Side-chain preferences of a minibinder against a Comamonas FimV family protein

A phenylalanine stands out from a strand of the target, a FimV family protein from Comamonas, with a proline just before it and an aspartate close by. Neighboring strands and loops complete the site, which is approached here by a 65-residue minibinder. All structures and all gains or losses in binding come from computation, and no experiment has checked them.

Target sequence, possibly a single domain of the protein: MHRWKLSALAAAAFVSVALAPTDAAALALGPIRIQSALGENLRAEIAIPQITAAEMNSLSVQIAAPEVFRAQGMDYSSAARSVQVSLQRNPDGTASLRLSSNTPINEPFVDLVIDSQWSTGNLVRTYTLLLDPPASQRRTAPAPT

Starting binder: DDEERRRRYYEVLNRIDEIIDYYLEQAEENGEYDAIDEIYKYERKMYKKAREALEKGQVYFREEQ

The predicted pose of the binder on its target:
């Protein structure tokens, strides 16, 4: 009888999201592309493949508050705290988010929680990054033969 | 599908191995032999993290183009 009613509530919320796919002209965050390596300042981009002009004009994005990280079961790391997010408008009319940090990222696993809001909605999305060592540190001799 | 997920998993494991080798090389070059046990403990935490993250979604890493 005391079988995990919390799981049933989570399933019900999940079903509610699934029952509204026809409203899905909504903004969504795409995959992240990582451009930096371990030991460098972070450089990365998140694609926004479908965005309207109204959404773009009202969009506000940032790294989520620490409480949101904890709600996702994630640590609010010093790496995540150092990350800034800005909206970039591409020449072809699409958009992307530019992520950067002012300090080098020295931990290989980085959890990021992106919190976004616009005139008609909001979205929280998580990303788990794995930073690999700089390739140039393994091979520093540019000797032609 | 299952083949794609397995391929991504092994790719993540290979990236972790590269990171661990990097840390081991630094410890050996610096004579920090007592750090080696901590590096292997960290490796186990990284595998656990990777498994959990891949069950929920995807682990993202820099891809060569």
């Amino acid at each position: 009888m005391h079988r995990w009613k919390l799981s049933a509530l989570a399933a019900a919320a999940f079903v509610s999201v699934a029952l509204a796919p026809t409203d899905a002209a909504a903004l969504a965050l795409g995959p992240i592309r990582i451009q930096s390596a371990l030991g460098e300042n972070l450089r990365a981009e998140i694609a926004i493949p479908q965005i309207t002009a109204a959404e773009m004009n009202s969009l506000s994005v940032q790294i989520a508050a620490p409480e949101v990280f904890r709600a996702q079961g994630m640590d609010y790391s010093s790496a995540a705290r150092s990350v800034q997010v800005s909206l970039q408008r591409n020449p072809d009319g699409t958009a992307s988010l530019r992520l950067s940090s002012n300090t080098p990222i020295n931990e290989p696993f980085v959890d990021l929680v992106i919190d976004s809001q616009w005139s008609t909605g909001n979205l929280v999305r998580t990303y788990t990054l794995l930073l690999d060592p700089p390739a140039s540190q393994r091979r520093t001799a540019p000797a032609p033969t | 599908d299952d083949e794609e997920r397995r391929r991504r998993y092994y790719e993540v494991l290979n990236r972790i191995d590269e990171i661990i080798d990097y840390y081991l090389e630094q410890a050996e070059e610096n004579g920090e032999y007592d750090a080696i046990d901590e590096i292997y403990k960290y490796e186990r935490k990284m595998y656990k993290k990777a498994r959990e993250a891949l069950e929920k979604g995807q682990v993202y890493f820099r891809e060569e183009q």

The binder's first helix meets target Leu38, Pro108, Phe109, Leu130, Asp132 and Pro133, while its second lies across Pro108, Phe109, Asp111 and Thr128. A loop after the helices runs along the target strand from Arg125 to Leu130. Each variant is built on and compared with the baseline, the best design up to that point. Swaps always refer to the binder.

The first variant changes valine 59, a loop residue that grazes target Phe109, Thr128 and Leu130, to leucine. The ranking is about the same, so the baseline stays. Leucine rests on Thr128 and binder Gln58 gains a backbone hydrogen bond there, but binder Ile16 leaves Phe109. The gains and losses may simply cancel.

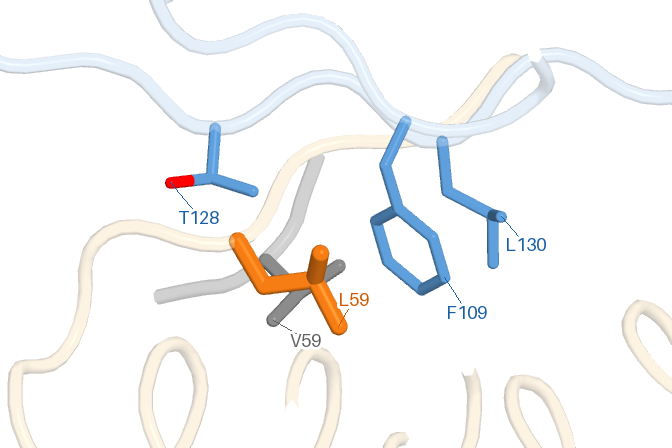
Valine 59 to leucine near target Phe109, Thr128 and Leu130, with the old side chain gray, the new one orange and target residues blue. These views use one predicted model apiece and draw its polar contacts as dashes; the discussion ignores those that don't recur across predictions.

Next, alanine 53 to methionine is paired with tyrosine 60 to serine. The alanine, in the second helix, sits against target Thr128. The tyrosine, in the loop, covers target Pro31, Ile32 and Tyr127, hydrogen-bonds to Arg125, and pairs its backbone with Thr128 and Leu130. This variant ranks far worse. Methionine still meets Thr128, while serine keeps only the backbone bonds. Losing the ring is a plausible cost, but either swap could be responsible.

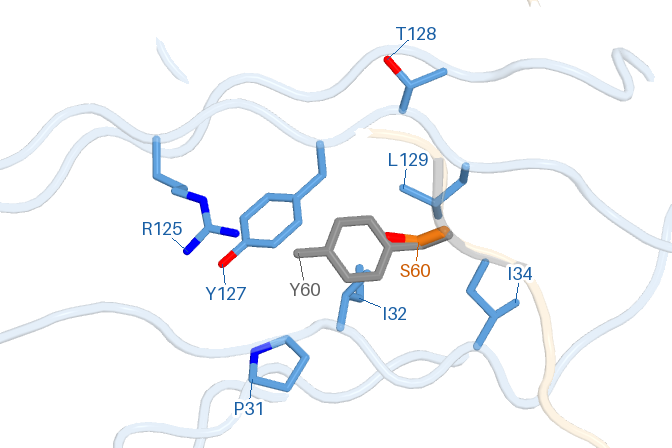
Tyrosine 60 to serine, with target Pro31, Ile32, Arg125 and Tyr127.

Tyrosine 23 lies in the first helix against target Leu38. With a swap to histidine, the modelled interaction gets much weaker. Histidine finds no lasting partner and the binder shifts on the target. The smaller, more polar ring probably cannot cover the leucine as tyrosine does.

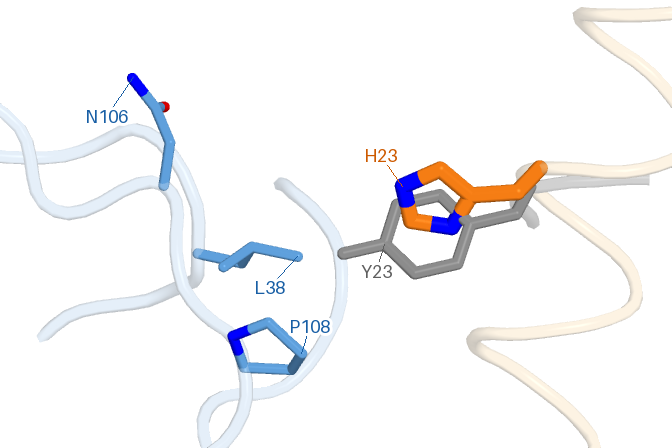
Tyrosine 23 to histidine, beside target Leu38, Asn106 and Pro108.

Tyrosine 60 to leucine replaces the ring that spans target Pro31, Ile32 and Tyr127 and bonds to Arg125. The calculation strongly disfavors it. Leucine keeps the backbone pairing and touches Ile32, Tyr127 and Leu129, but misses Pro31 and Arg125. Hydrophobic character alone seems insufficient without the ring's reach and its hydroxyl.

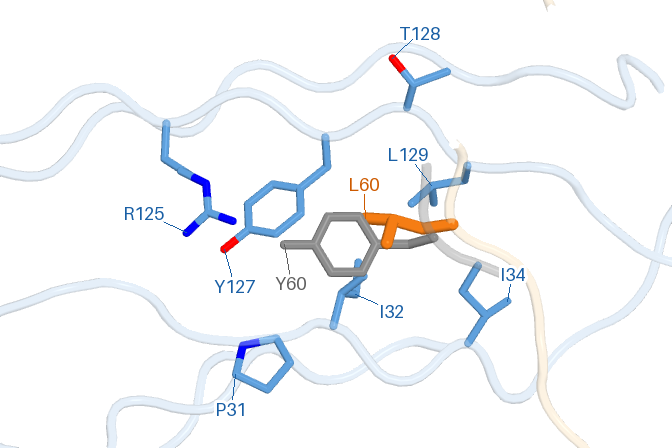
Tyrosine 60 to leucine, with target Pro31, Ile32, Arg125, Tyr127 and Leu129.

Valine 12 to isoleucine comes with lysine 49 to glutamate. The valine, in the first helix, only brushes target Leu130; the lysine, in the second, lies on Phe109 and forms a salt bridge with Asp111. The result is a poorer predicted binder. Isoleucine stays marginal, and glutamate keeps Phe109 but loses the bridge. An acid facing an aspartate is the likelier culprit, although it is not tested alone.

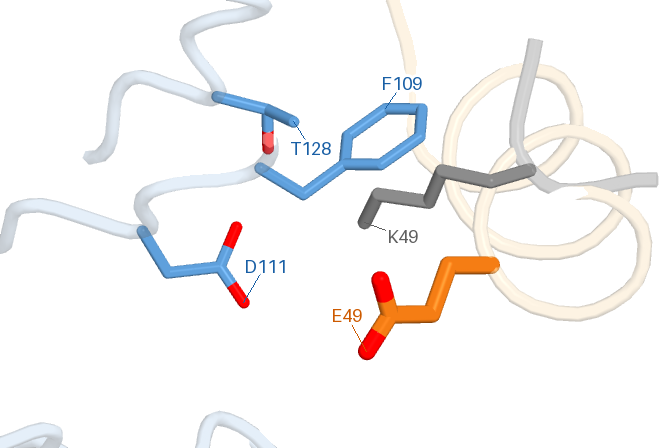
Lysine 49 to glutamate, near target Phe109 and Asp111.

Isoleucine 19 to serine alters a first-helix residue nestled among target Pro108, Leu130 and Pro133. By the model, this variant is much less likely to bind. Serine makes only glancing contact, and a small polar side chain presumably leaves this nonpolar patch unfilled.

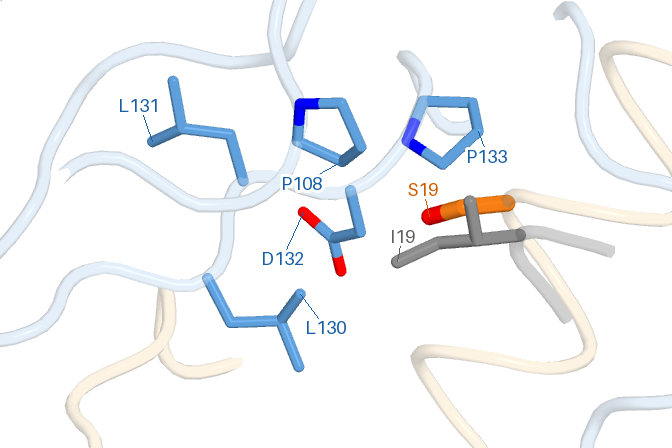
Isoleucine 19 to serine, among target Pro108, Leu130 and Pro133.

Aspartate 1 to serine and glutamate 18 to lysine are made together. The aspartate has no stable target contact. The glutamate, in the first helix, forms a salt bridge with target Arg138 but also sits near the negative Asp132. The variant ranks better, and both swaps enter the baseline. Serine touches nothing steadily and lysine merely skims Pro133. Relief of repulsion from Asp132 may outweigh the lost bridge, though the credit cannot be divided between the swaps.

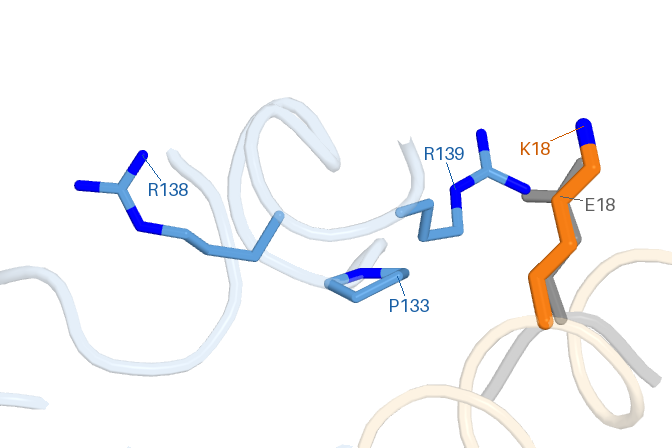
Glutamate 18 to lysine, near target Pro133, Arg138 and Arg139.

Isoleucine 16 to leucine is combined with glutamate 25 to aspartate, both in the first helix. The isoleucine leans on target Phe109, and the glutamate has no regular partner. The modelled interaction gets weaker, although leucine keeps Phe109 and adds Leu130, and aspartate stays clear of the target. The contacts do not explain this; a changed fit at 16 or aspartate's poorer helix propensity could contribute.

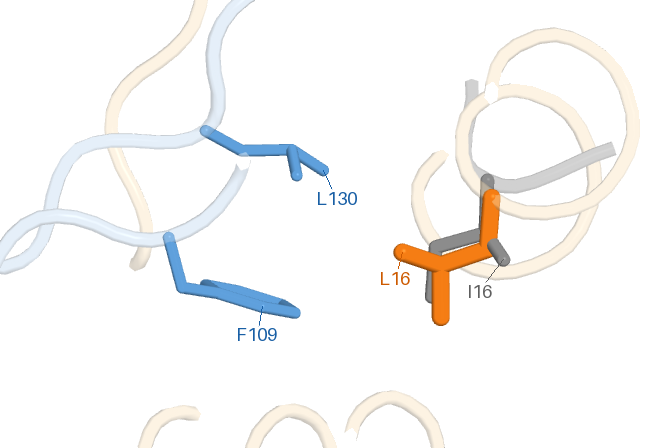
Isoleucine 16 to leucine, with target Phe109 and Leu130.

Valine 12 to alanine accompanies valine 59 to leucine. In the present baseline, the former valine grazes target Leu130 and the latter rests on it. The calculation shows no real preference, and neither swap is kept. Both new residues touch the target only lightly, while other contacts are traded: binder Ile16 gains Leu130 as Ile19 loses it. These positions appear to tolerate modest changes in size.

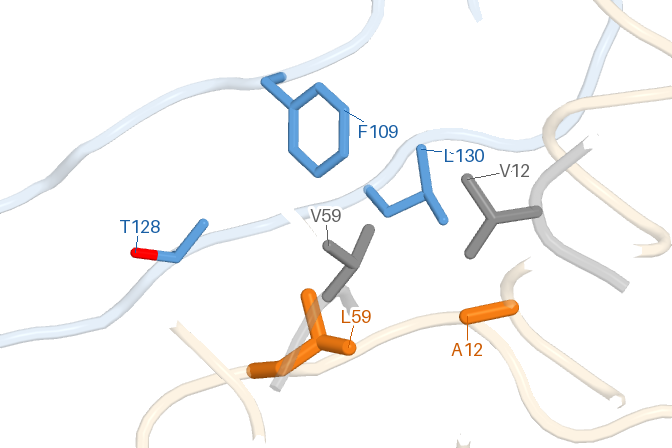
Valine 12 to alanine and valine 59 to leucine, with target Phe109, Thr128 and Leu130.

Isoleucine 16 to valine and methionine 46 to phenylalanine both change residues on target Phe109; the methionine, in the second helix, also covers Pro108. The pair ranks worse. The new side chains retain those partners, but binder Tyr42 comes off Pro108. The rigid ring may crowd its neighbor, or valine may fill too little space.

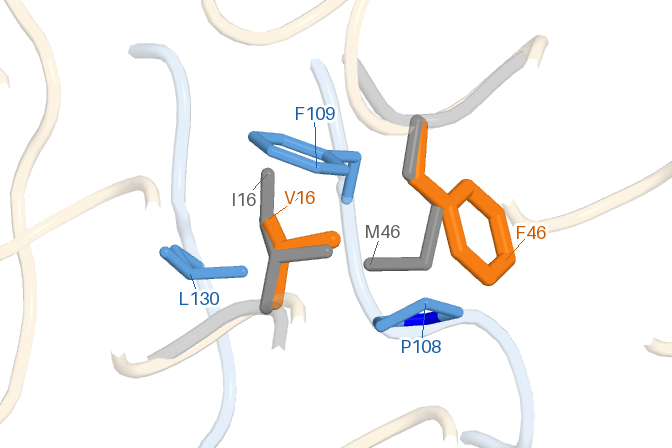
Isoleucine 16 to valine and methionine 46 to phenylalanine, with target Pro108, Phe109 and Leu130.

Alanine 53 to methionine now appears alone, at the point where the second helix meets target Thr128. It yields a far poorer predicted binder. Methionine still contacts the threonine, so no lost partner accounts for the drop; more likely there is little room for a long side chain. This swap could thus have caused much of the earlier decline when paired with serine 60.

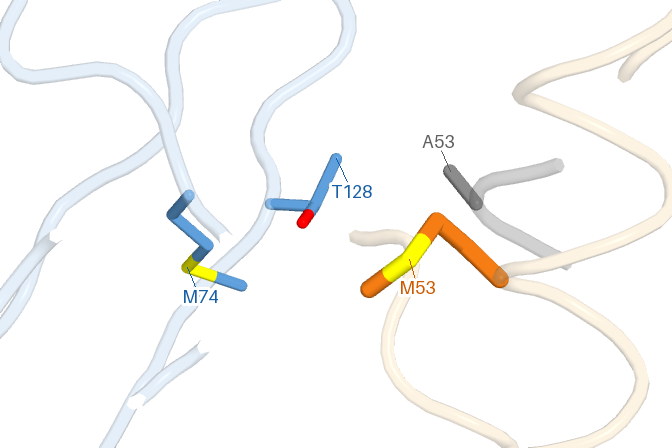
Alanine 53 to methionine, near target Met74 and Thr128.

Isoleucine 16 to tyrosine puts an aromatic ring in place of the aliphatic contact with target Phe109. The modelled interaction becomes far weaker. Tyrosine does reach Phe109, so its bulk or shape is the suspected problem. Together with the leucine and valine variants, each confounded by another swap, this suggests a space closely fitted to isoleucine.

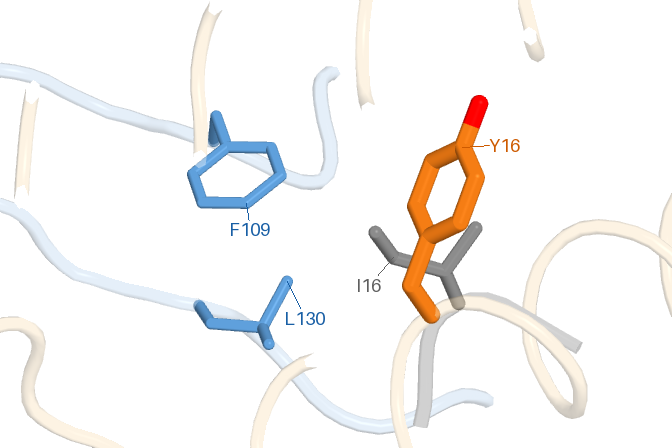
Isoleucine 16 to tyrosine, with target Phe109 and Leu130.

Glutamine 58, a loop residue in faint contact with target Thr128, is changed to valine. The ranking hardly moves and glutamine is retained. Valine is just as peripheral, which suggests that this side chain contributes little.

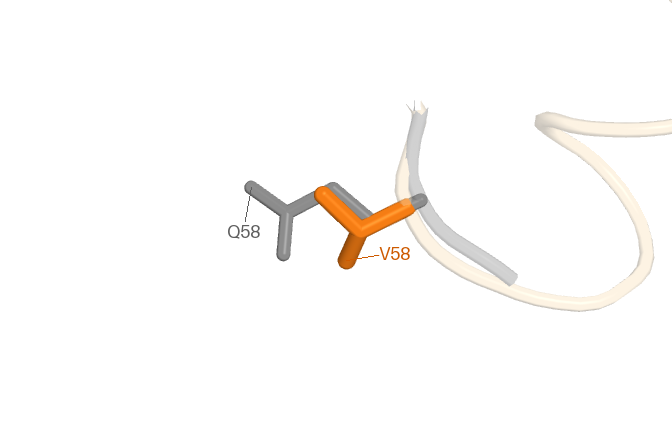
Glutamine 58 to valine, with no target residue near enough to be drawn.

Tyrosine 23 to lysine exchanges the ring on target Leu38 for a flexible, charged chain. The calculation disfavors the swap. Lysine leaves Leu38 and only brushes Asn106. As with histidine, though the penalty is smaller, uncovering the leucine is the probable cause.

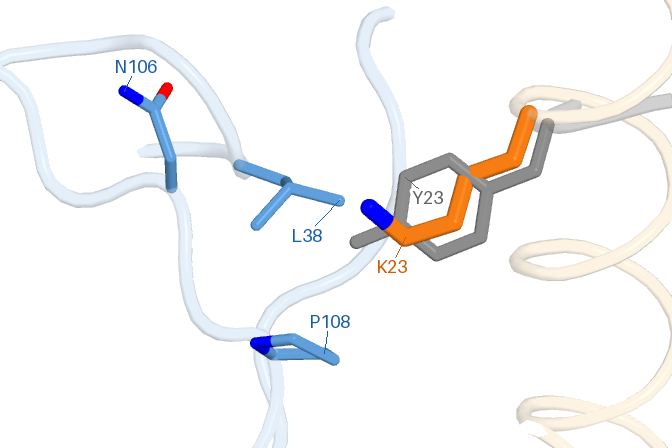
Tyrosine 23 to lysine, beside target Leu38, Asn106 and Pro108.

Lysine 18, which skims target Pro133, is swapped to methionine. By the model, binding is about as likely as before, and lysine stays. Methionine settles onto the proline without evident benefit. If position 18 drove the earlier gain, removing the acid probably mattered more than adding a positive charge.

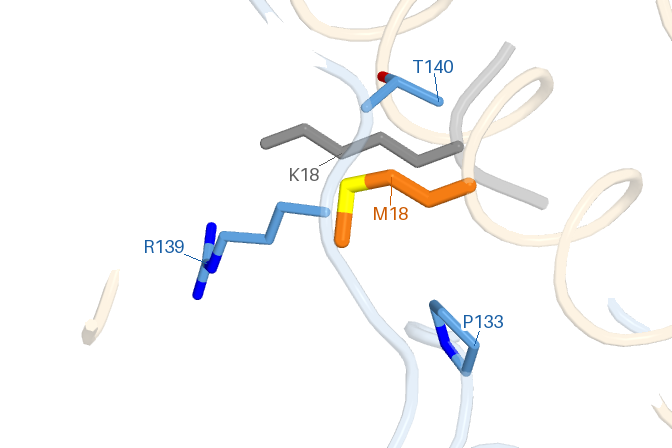
Lysine 18 to methionine, near target Pro133, Arg139 and Thr140.

Lysine 56 to proline is joined with tyrosine 60 to lysine. Lysine 56, late in the second helix, hydrogen-bonds to the backbone of target Gly73, while the tyrosine holds Pro31, Ile32, Arg125 and Tyr127. This variant ranks worse. The binder moves, proline has no steady contact, and the new lysine keeps only the backbone bond to Thr128. The missing ring fits the other results at 60, but proline may also disturb the helix. The contacts leave unexplained why the drop is milder than with leucine.

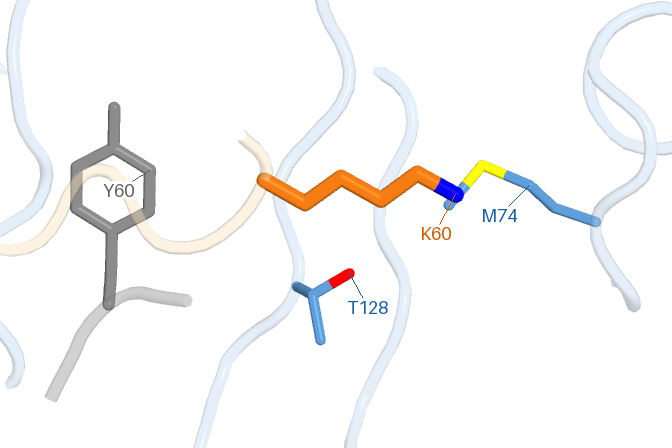
Tyrosine 60 to lysine near target Met74 and Thr128, with the old binder superimposed on the new pose.

Alanine 50 to histidine enlarges a second-helix residue at the fringe of target Phe109. The modelled interaction gets stronger, and histidine joins the baseline. Its own contact with Phe109 remains slight, but binder Val59 now rests on that ring. The benefit may be indirect, through settling of the loop, and the contacts offer no firmer explanation.

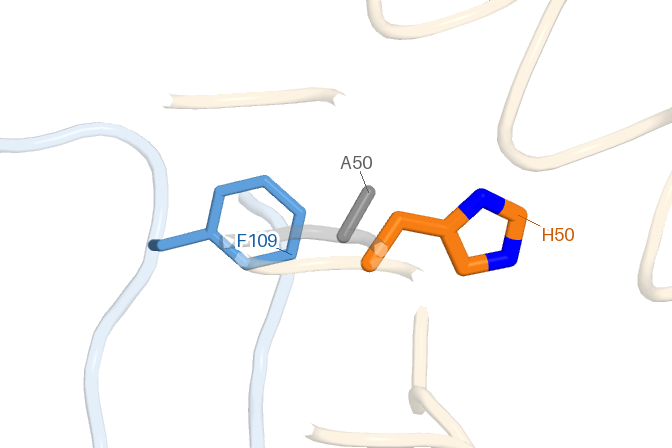
Alanine 50 to histidine, beside target Phe109.

Asparagine 14 to arginine and arginine 51 to glutamate change one residue in each helix, neither in steady contact with the target. Predicted binding is essentially unchanged, and the baseline stands. The new residues also stay off the interface, where charge presumably matters little.

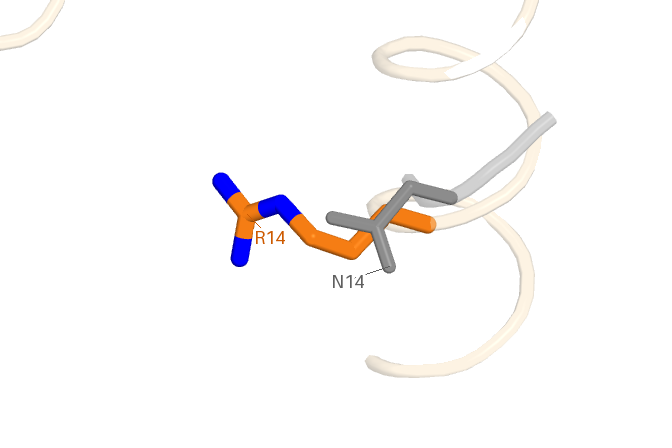
Asparagine 14 to arginine, with no target residue within drawing range.

The best design overall carries aspartate 1 to serine, glutamate 18 to lysine and alanine 50 to histidine. It ranks far better than the start, and its interface is predicted with confidence.

Final binder: SDEERRRRYYEVLNRIDKIIDYYLEQAEENGEYDAIDEIYKYERKMYKKHREALEKGQVYFREEQ

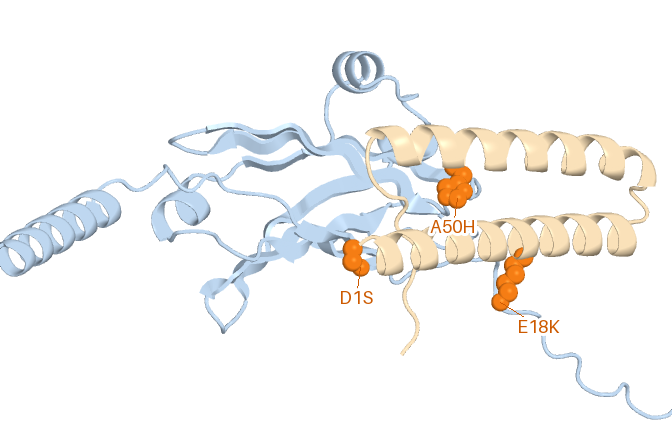
The final complex, with the target pale blue, the binder pale orange and side chains that differ from the start as orange spheres.

For this target, the predictions favor a closely fitted nonpolar surface over Pro108, Phe109, Leu130 and Pro133, supplied by binder Ile16, Ile19 and Met46 with Tyr22, Tyr42 and Val59 around them. They favor tyrosine at 23 to cover target Leu38, and tyrosine at 60 to span Pro31, Ile32 and Tyr127 and bond to Arg125 while its backbone pairs with the target strand. Binder position 53 is best kept small against Thr128, whereas histidine is preferred to alanine at 50.

Binder Arg15 and Lys49 form salt bridges with target Asp132 and Asp111, and the paired swaps suggest, less firmly, avoiding acids at 18 and 49. The clearest predicted penalties come from a small polar residue at 19, added bulk at 16 or 53, and loss of tyrosine at 23 or 60. Binder positions 12, 14, 51, 58 and 59 appear more forgiving.